The target is a phasin family protein from Halomonas kenyensis. Its site is a long, largely nonpolar surface formed by helices, with a few polar side chains among the aromatic and aliphatic ones. The starting binder lays two helices along it.

Target sequence: MQNYRFDTKPFEAMLLGPARAYATLSLEYTEKLVAAQLDAAKSYTDTSLAQARSLLDVRDADSLRTYVEKQQQFATNISERLKNDAEKVVSLNQDFFQQSQKLAESNLKQAQQATSQAAKA

Starting binder: GLEDVLEFADEQREDNEDLFDEIEDILAEMMDAENLEDIVKAFKKIKKAQNKFKKKAEKKQKELFKKL

Here is the predicted structure of the unmutated complex.
């Protein structure tokens, strides 16, 4: 039997290619998202522990004032880091949506072209 | 706080897994396609599912930034 008798080969390309591409997009998204979650948690923990350790330096009124100033800095730093972490997740969502829409448009155009060609044949 | 950001990320991961499962189901239905028009309809369904994910993500994103 000749290779031209692969009735399913164009159909497989229209099915297996997209399936692999969507799986790749989902996996890459998940990897980046989990990495961002772990980075956020680690940064928060490192910063919180450093602030907690600064309490150990409080021995008099001058060092107490320094600690209070660091606490105010800590609150500002944490708020800014959390906003940046949230913006990172938003960016990952935007990248995923853009890539998945391009893939969907390409797959739809290929299917429409295949349908038009089959109607002529 | 941190918990809000981590919860948002978890919800996005879960919603992405749901989207991928829906796409897998639609692709599996293409195994029963009788013509190329059925395949075109399947990819249109996939496009709609992706837009639903986008709208859901944008809503949750707005809710998160109100908490921050």
């Amino acid at each position: 039997m000749q290779n031209y008798r692969f009735d399913t080969k164009p159909f497989e390309a229209m099915l297996l290619g997209p399936a692999r591409a969507y799986a790749t997009l989902s996996l890459e998204y998940t990897e980046k998202l989990v990495a961002a979650q772990l980075d956020a948690a680690k940064s928060y923990t490192d910063t919180s522990l450093a602030q907690a350790r600064s309490l150990l330096d409080v021995r008099d009124a001058d060092s107490l004032r320094t600690y209070v100033e660091k606490q105010q800095q800590f609150a500002t730093n944490i708020s800014e880091r959390l906003k940046n972490d949230a913006e990172k997740v938003v960016s990952l969502n935007q990248d995923f949506f853009q890539q998945s829409q391009k893939l969907a448009e390409s797959n739809l155009k290929q299917a429409q072209q295949a349908t038009s060609q089959a109607a002529k044949a | 706080g941190l918990e809000d950001v981590l919860e948002f990320a978890d919800e996005q991961r879960e919603d992405n897994e749901d989207l991928f499962d829906e796409i897998e189901d639609i692709l599996a239905e293409m195994m029963d396609a009788e013509n190329l028009e059925d395949i075109v309809k399947a990819f249109k369904k996939i496009k709609k599912a992706q837009n639903k994910f986008k709208k859901k993500a944008e809503k949750k994103q707005k809710e998160l930034f109100k908490k921050l």

All structures and outcomes here are computed, not measured, and real binding may differ.

## Trial 1

Valine in place of the binder's Phe8, phenylalanine for Ala33, glutamate for Gln50 and arginine for Lys54 are predicted to be very harmful to binding. Glu50 still hydrogen-bonds to the target's Tyr22 and Ser100, and Arg54 keeps Phe97. But Val8 loses target Val89 and Phe33 gives up target Phe11, so lost nonpolar contact may be the cost.

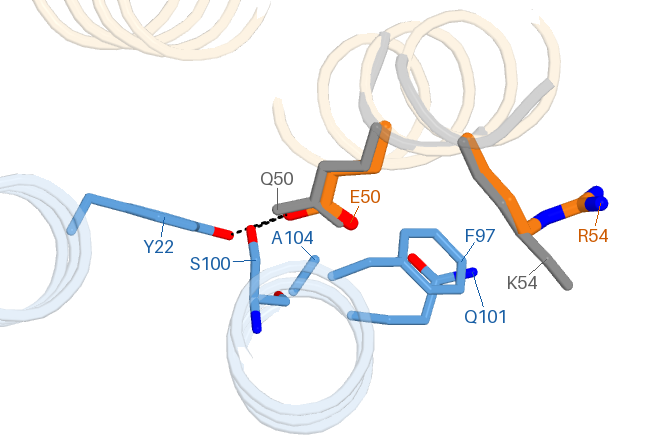
Glutamate for Gln50 and arginine for Lys54 near target Tyr22, Phe97 and Ser100, with old side chains gray, new ones orange and target residues blue. These views use one predicted model apiece and draw its polar contacts as dashes; some don't hold up in repeat predictions, and the text doesn't count them.

## Trial 2

This variant has phenylalanine in place of Gln50 and arginine in place of Lys54, and the prediction is stabilizing for binding. Phe50 trades hydrogen bonds for a broader fit against the target's Tyr22, Leu25, Ser100 and Ala104, while Arg54 lies on Phe97 as lysine did. Burying the ring plausibly helps, though neither substitution is tested alone. This becomes the working design.

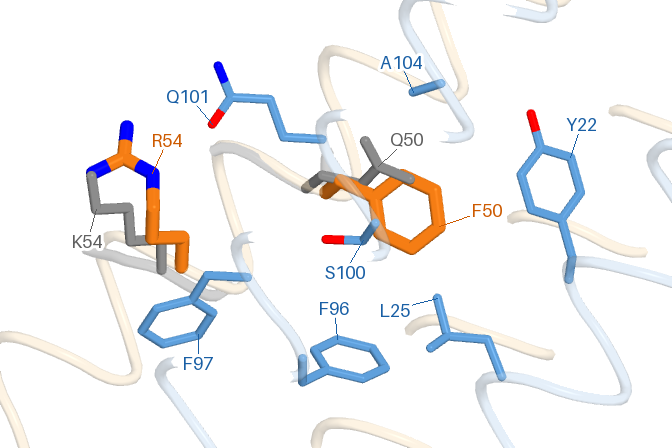
Phenylalanine for Gln50 and arginine for Lys54 among target Tyr22, Leu25, Phe97 and Ala104.

## Trial 3

Isoleucine in place of Leu19, tryptophan for Ile23, alanine for Arg54 and methionine for Phe65 seem to diminish predicted affinity sharply. The original residues touch the target's Phe96, Tyr22, Phe97 and Ala86/Val90, respectively. The variant cannot be placed reliably, leaving the cause open.

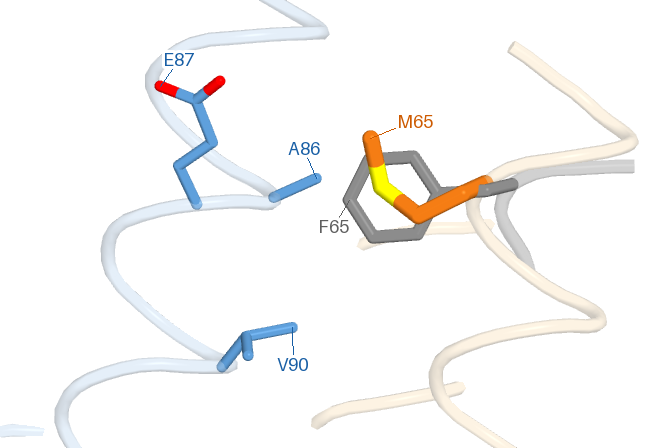
Methionine for Phe65 beside target Ala86, Glu87 and Val90.

## Trial 4

With methionine in place of Leu6 and phenylalanine in place of Leu19, the modelled binder engages the target far worse than the working design does. Met6 touches the target's Gln37 and Ala41 but lacks the backbone hydrogen bond to Gln37, and Phe19 keeps Phe96. Hydrogen bonds to target Tyr29 and the Ser26 backbone also go, suggesting a shifted first helix.

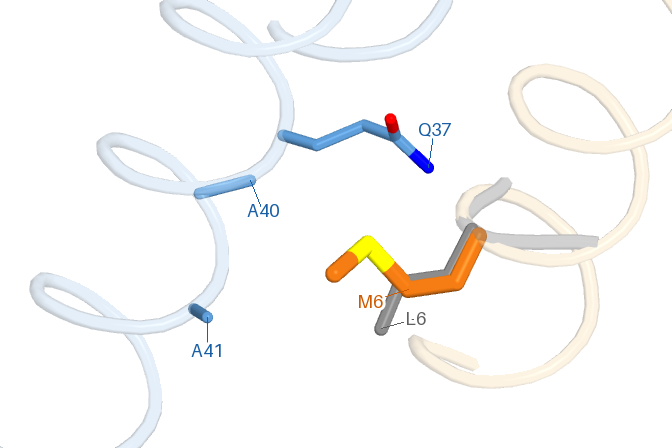
Methionine for Leu6 near target Gln37, Ala40 and Ala41.

## Trial 5

Methionine in place of Leu2, valine for Ala33, alanine for Leu64 and tryptophan for Phe65 are computed to be strongly detrimental. No dependable complex emerges. Ala33 and Leu64 only graze the target, whereas Leu2 meets its Ala40 and Tyr44, and Phe65 its Ala86 and Val90, where tryptophan might be too bulky.

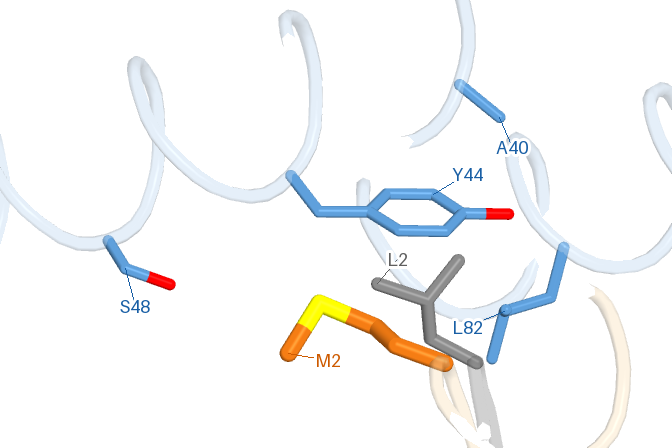
Methionine for Leu2 near target Ala40, Tyr44 and Leu82.

## Trial 6

With phenylalanine in place of Val5, arginine for Leu6, valine for Arg13 and tryptophan for Ile39, the binder is expected to bind much less tightly. Its position is unresolved. Valine cannot reproduce Arg13's hydrogen bond to target Gln37, and the new rings could crowd target Asp85/Ala86 and Phe11/Met14.

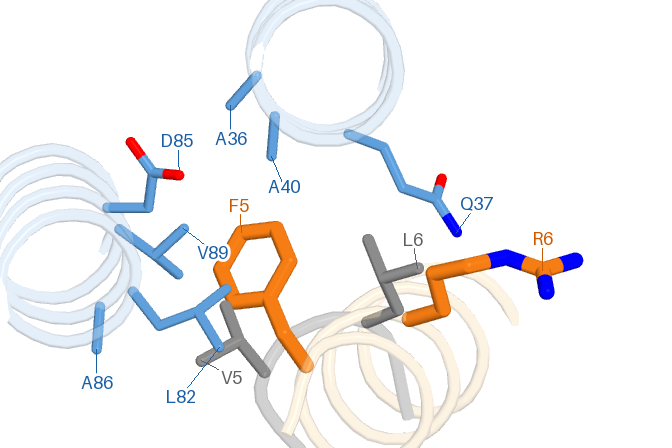
Phenylalanine for Val5 and arginine for Leu6 near target Gln37, Asp85 and Ala86.

## Trial 7

Phenylalanine in place of both Leu2 and Glu34 does great harm to predicted binding. Phe2 leaves the target's Ala40, keeps Tyr44 and reaches Ile78, Arg81 and Leu82. Loop position 34 makes no lasting contact either way. Hydrogen bonds to target Tyr29 and the Ser26 backbone disappear, but the contacts hardly explain so large a drop.

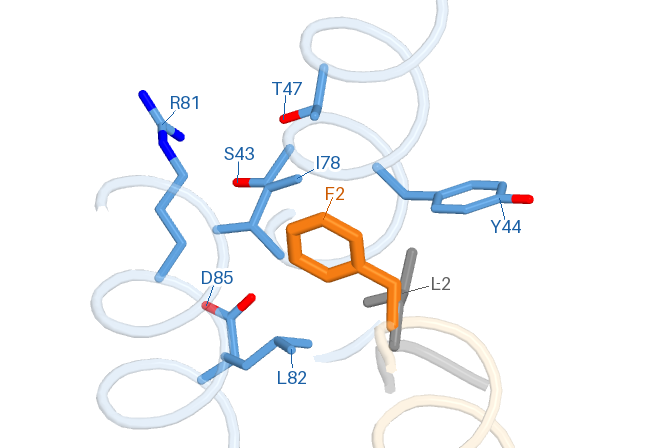
Phenylalanine for Leu2 among target Tyr44, Ile78, Arg81 and Leu82.

## Trial 8

Here the change is arginine in place of Gln12, threonine for Ile39, valine for Glu58 and glutamine for Phe65, and the computed verdict is strongly destabilizing. No trustworthy arrangement results. Gln12 had hydrogen-bonded to the target's Tyr29 and Asn93, and polar residues at 39 and 65 probably suit target Phe11 and Val90 poorly.

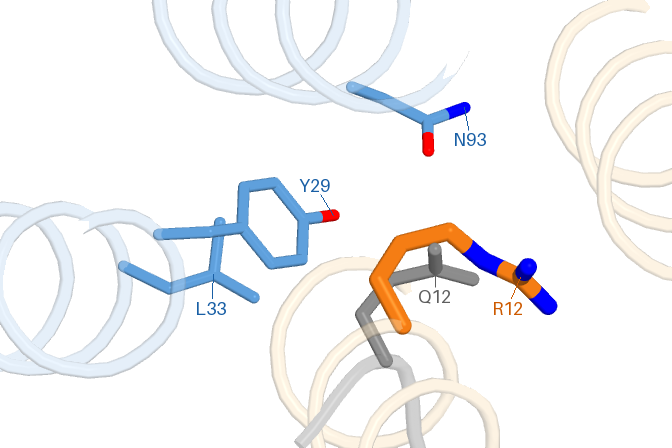
Arginine for Gln12 near target Tyr29, Leu33 and Asn93.

## Trial 9

Phenylalanine in place of Leu2, with arginine in place of Ala57, appears to reduce modelled affinity greatly. Arg57 keeps the target's Phe97. Phe2 again reaches Ile78, Arg81 and Leu82, while the binder's Leu6 loses its backbone hydrogen bond to target Gln37. Both Phe2 variants fare badly, hinting that the ring displaces the first helix.

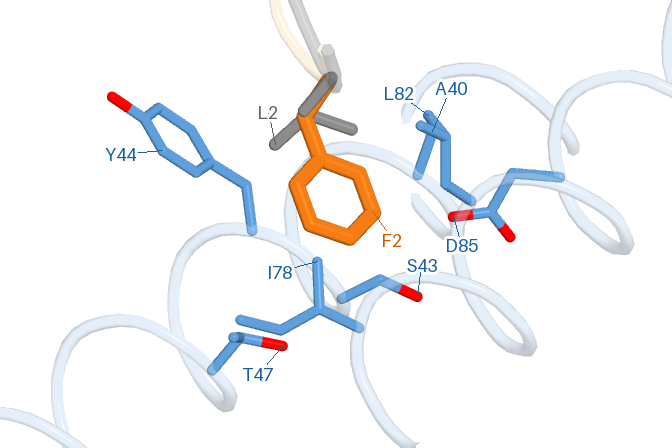
Phenylalanine for Leu2 near target Ser43, Tyr44, Ile78 and Leu82.

## Trial 10

With aspartate in place of Asn16, glutamine for Glu37, tryptophan for Val40 and leucine for Phe50, predicted engagement falls far below the working design's. There is no credible placement. Asn16 had hydrogen-bonded to the target's Ser26 and Thr30, and tryptophan may not fit Val40's place against target Ala111 and Gln112.

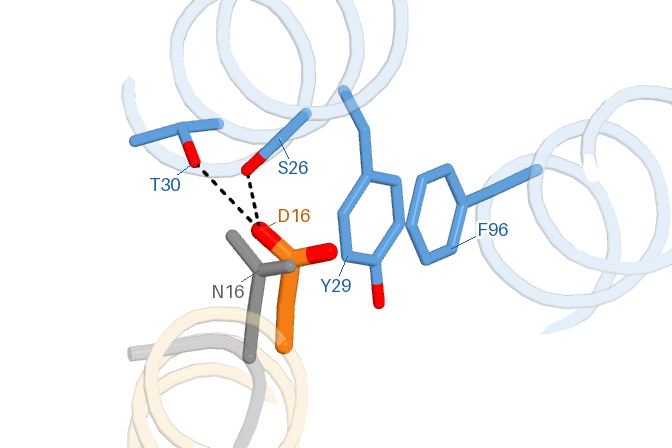
Aspartate for Asn16 near target Ser26, Tyr29 and Thr30.

## Trial 11

Aspartate in place of Asn16 and methionine in place of Leu19 are predicted to be highly detrimental. Met19 keeps the target's Phe96 and adds Phe97. Asp16 still touches target Tyr29 but loses its hydrogen bonds to Ser26 and Thr30. Aspartate lacks the amide's hydrogen donor and is costly to bury, which could explain both Asp16 results.

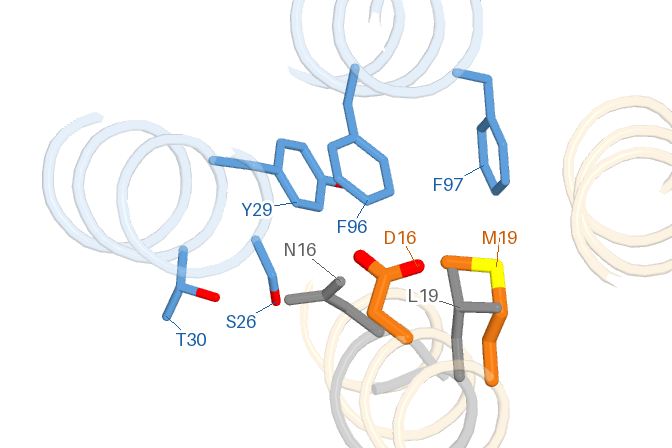
Aspartate for Asn16 and methionine for Leu19 near target Ser26, Thr30 and Phe96.

## Trial 12

With alanine in place of Gly1, valine for Phe20, glycine for Ala33 and arginine for Glu58, much weaker binding is expected. The complex is too uncertain to read. Of these residues only Phe20 had substantial contact, across the target's Tyr22, Ala23 and Ser26, which valine would struggle to cover.

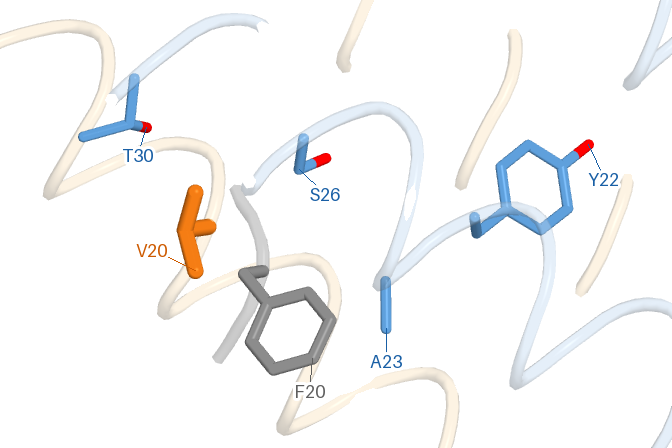
Valine for Phe20 near target Tyr22, Ala23 and Ser26.

## Trial 13

Leucine in place of Phe8 and valine in place of Ile23, Phe53 and Leu64 badly harm modelled binding. Leu8 and Val23 keep the target's Val89 and Tyr22, but Val64 loses a faint touch on Ala86. Val53 retains target Phe97 while losing Tyr29 and Phe96, and the binder's Gln12 loses its hydrogen bonds. Shrinking several side chains together may loosen the fit.

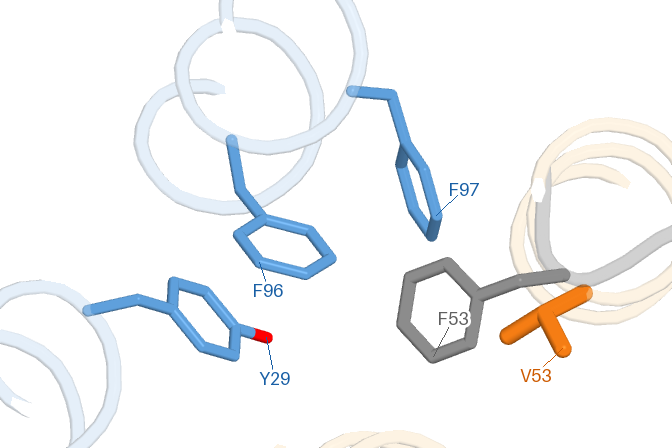
Valine for Phe53 near target Tyr29, Phe96 and Phe97.

## Trial 14

This variant carries leucine in place of Phe43 and asparagine in place of Ala57, and is predicted to destabilize binding severely. No reliable complex forms. Leucine may underfill Phe43's space among the target's Pro18, Asn107, Leu108 and Ala111, although a polar group at 57 against target Phe97 could also contribute.

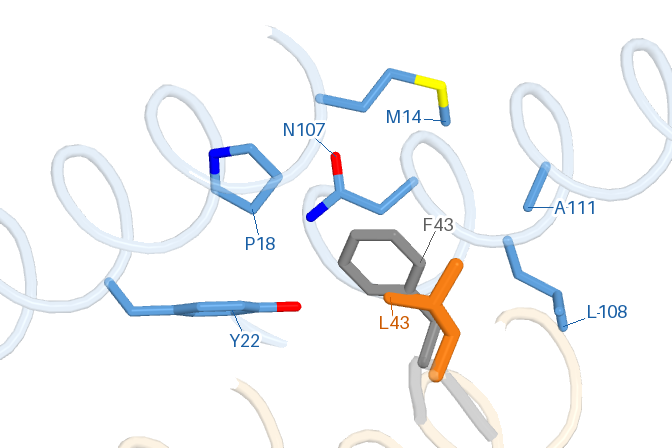
Leucine for Phe43 among target Pro18, Asn107, Leu108 and Ala111.

## Trial 15

Glutamate in place of Gln12 and leucine in place of Phe65 seem to cut computed affinity steeply. The binder's placement is doubtful. Glutamate puts a charge where a neutral amide bonded to the target's Tyr29 and Asn93, and leucine offers less surface to Ala86 and Val90.

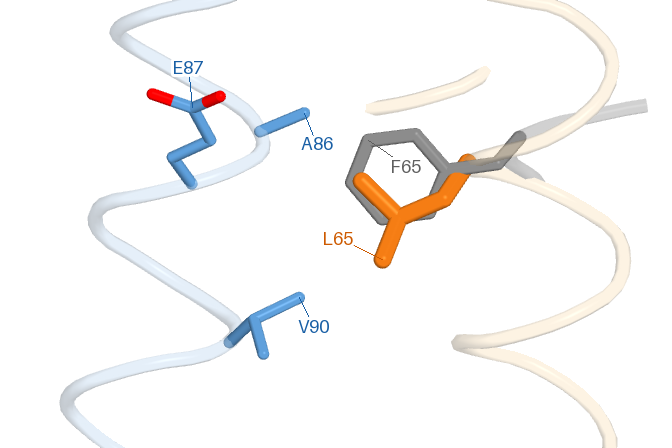
Leucine for Phe65 near target Ala86, Glu87 and Val90, with the variant laid onto the earlier design's pose.

## Trial 16

With proline in place of Leu2, tyrosine for Leu27, leucine for Lys47 and glutamine for Phe50, the target is predicted to be engaged better than by the working design. Tyr27 gives up the target's Leu15 but lies against Pro18 and Ala19, hydrogen-bonding to the Pro18 backbone. Leu47 adds target Glu105 to Ala104, and Gln50 regains its bond to the Ser100 backbone.

Proline, well suited to a helix's start, meets target Tyr44 and Leu82, while the binder's Leu6 settles against Ala40, Ala41 and Tyr44. The gain cannot be apportioned, and all four substitutions enter the working design. Gln12's bond to target Tyr29 is lost, so it appears dispensable.

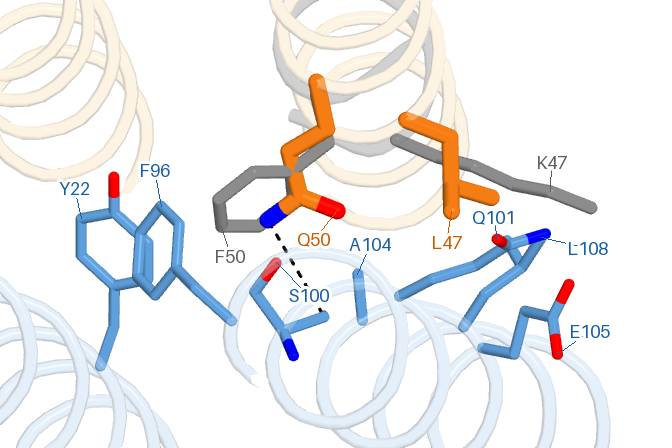
Glutamine for Phe50 and leucine for Lys47 near target Ser100, Ala104 and Glu105.

## Trial 17

Aspartate in place of Ala9 and methionine in place of Leu68 are detrimental to predicted binding. Met68 extends from the target's Leu82 to Lys83 and Ala86, and Asp9 still touches Gln37. The contacts show no loss, though partly burying a carboxylate could be the penalty.

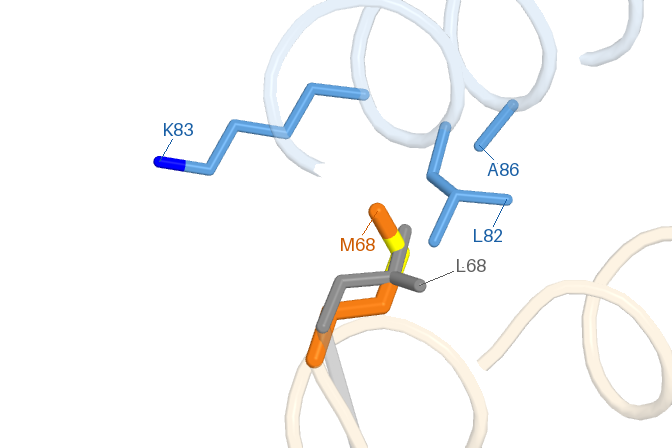
Methionine for Leu68 near target Leu82, Lys83 and Ala86.

## Trial 18

With tyrosine in place of Leu6, threonine for Ile23, methionine for Glu34 and tryptophan for Gln50, the binder is expected to hold far less tightly. It finds no convincing position. Tyrosine may crowd the target's Ala40, Ala41 and Tyr44, and threonine offers less nonpolar surface to Tyr22. Bulk alone at 50 is a weak explanation, since phenylalanine fitted there.

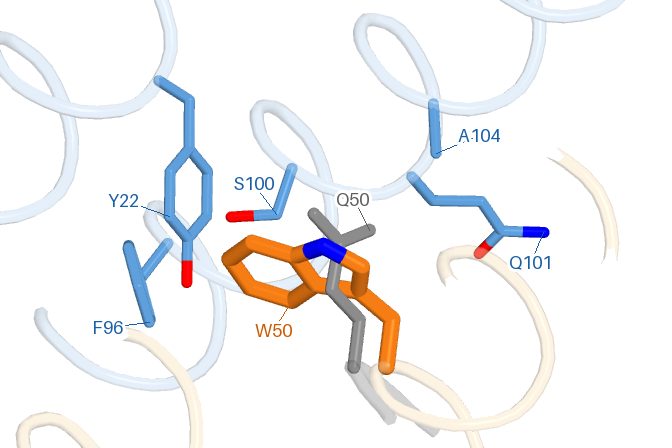
Tryptophan for Gln50 near target Tyr22, Ser100 and Ala104.

## Trial 19

Asparagine in place of Phe53 and histidine in place of Phe65 are about inconsequential for predicted binding, and are not kept. Asn53 loses the target's Phe96 and only brushes Phe97, while His65 leaves Ala86, Glu87 and Val90. Both rings thus seem dispensable in this design, which cautions against blaming these positions for earlier losses.

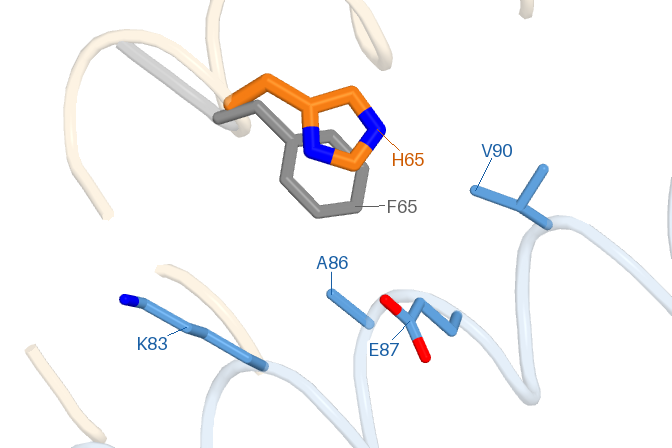
Histidine for Phe65 near target Ala86, Glu87 and Val90.

## What the predictions favor

The best design comes from trial 16. It differs from the start by Pro2, Tyr27, Leu47 and Arg54, and is predicted to bind far better, with a confidently modelled interface.

Final binder: GPEDVLEFADEQREDNEDLFDEIEDIYAEMMDAENLEDIVKAFKKILKAQNKFRKKAEKKQKELFKKL

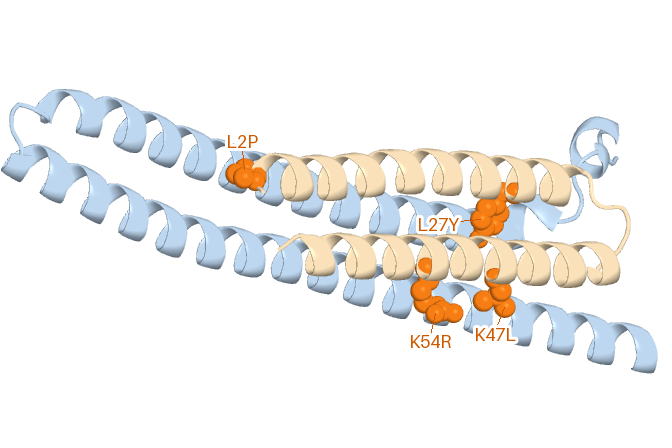
The final complex, with the target pale blue, the binder pale orange and side chains that differ from the start as orange spheres.

Because substitutions came in groups, these preferences are inferences. Along the binder's first helix, the predictions favor a compact residue at 2 and leucine at 6 against target Tyr44, with alanine at 9. Neutral amides at 12 and 16 suit target Asn93, Ser26 and Thr30. Phe20 and Ile23 cover target Tyr22, and tyrosine at 27 adds a backbone hydrogen bond at Pro18.

On the second helix, they favor nonpolar residues at 36, 39, 40, 43 and 47, especially phenylalanine at 43, against the target's Phe11, Leu15, Ala104, Leu108 and Ala111. Position 50 accommodates glutamine or phenylalanine, and 53 and 65 can tolerate some polarity. The predictions argue against carboxylates at 9, 12 and 16, phenylalanine at 2, and smaller side chains at 20 and 43.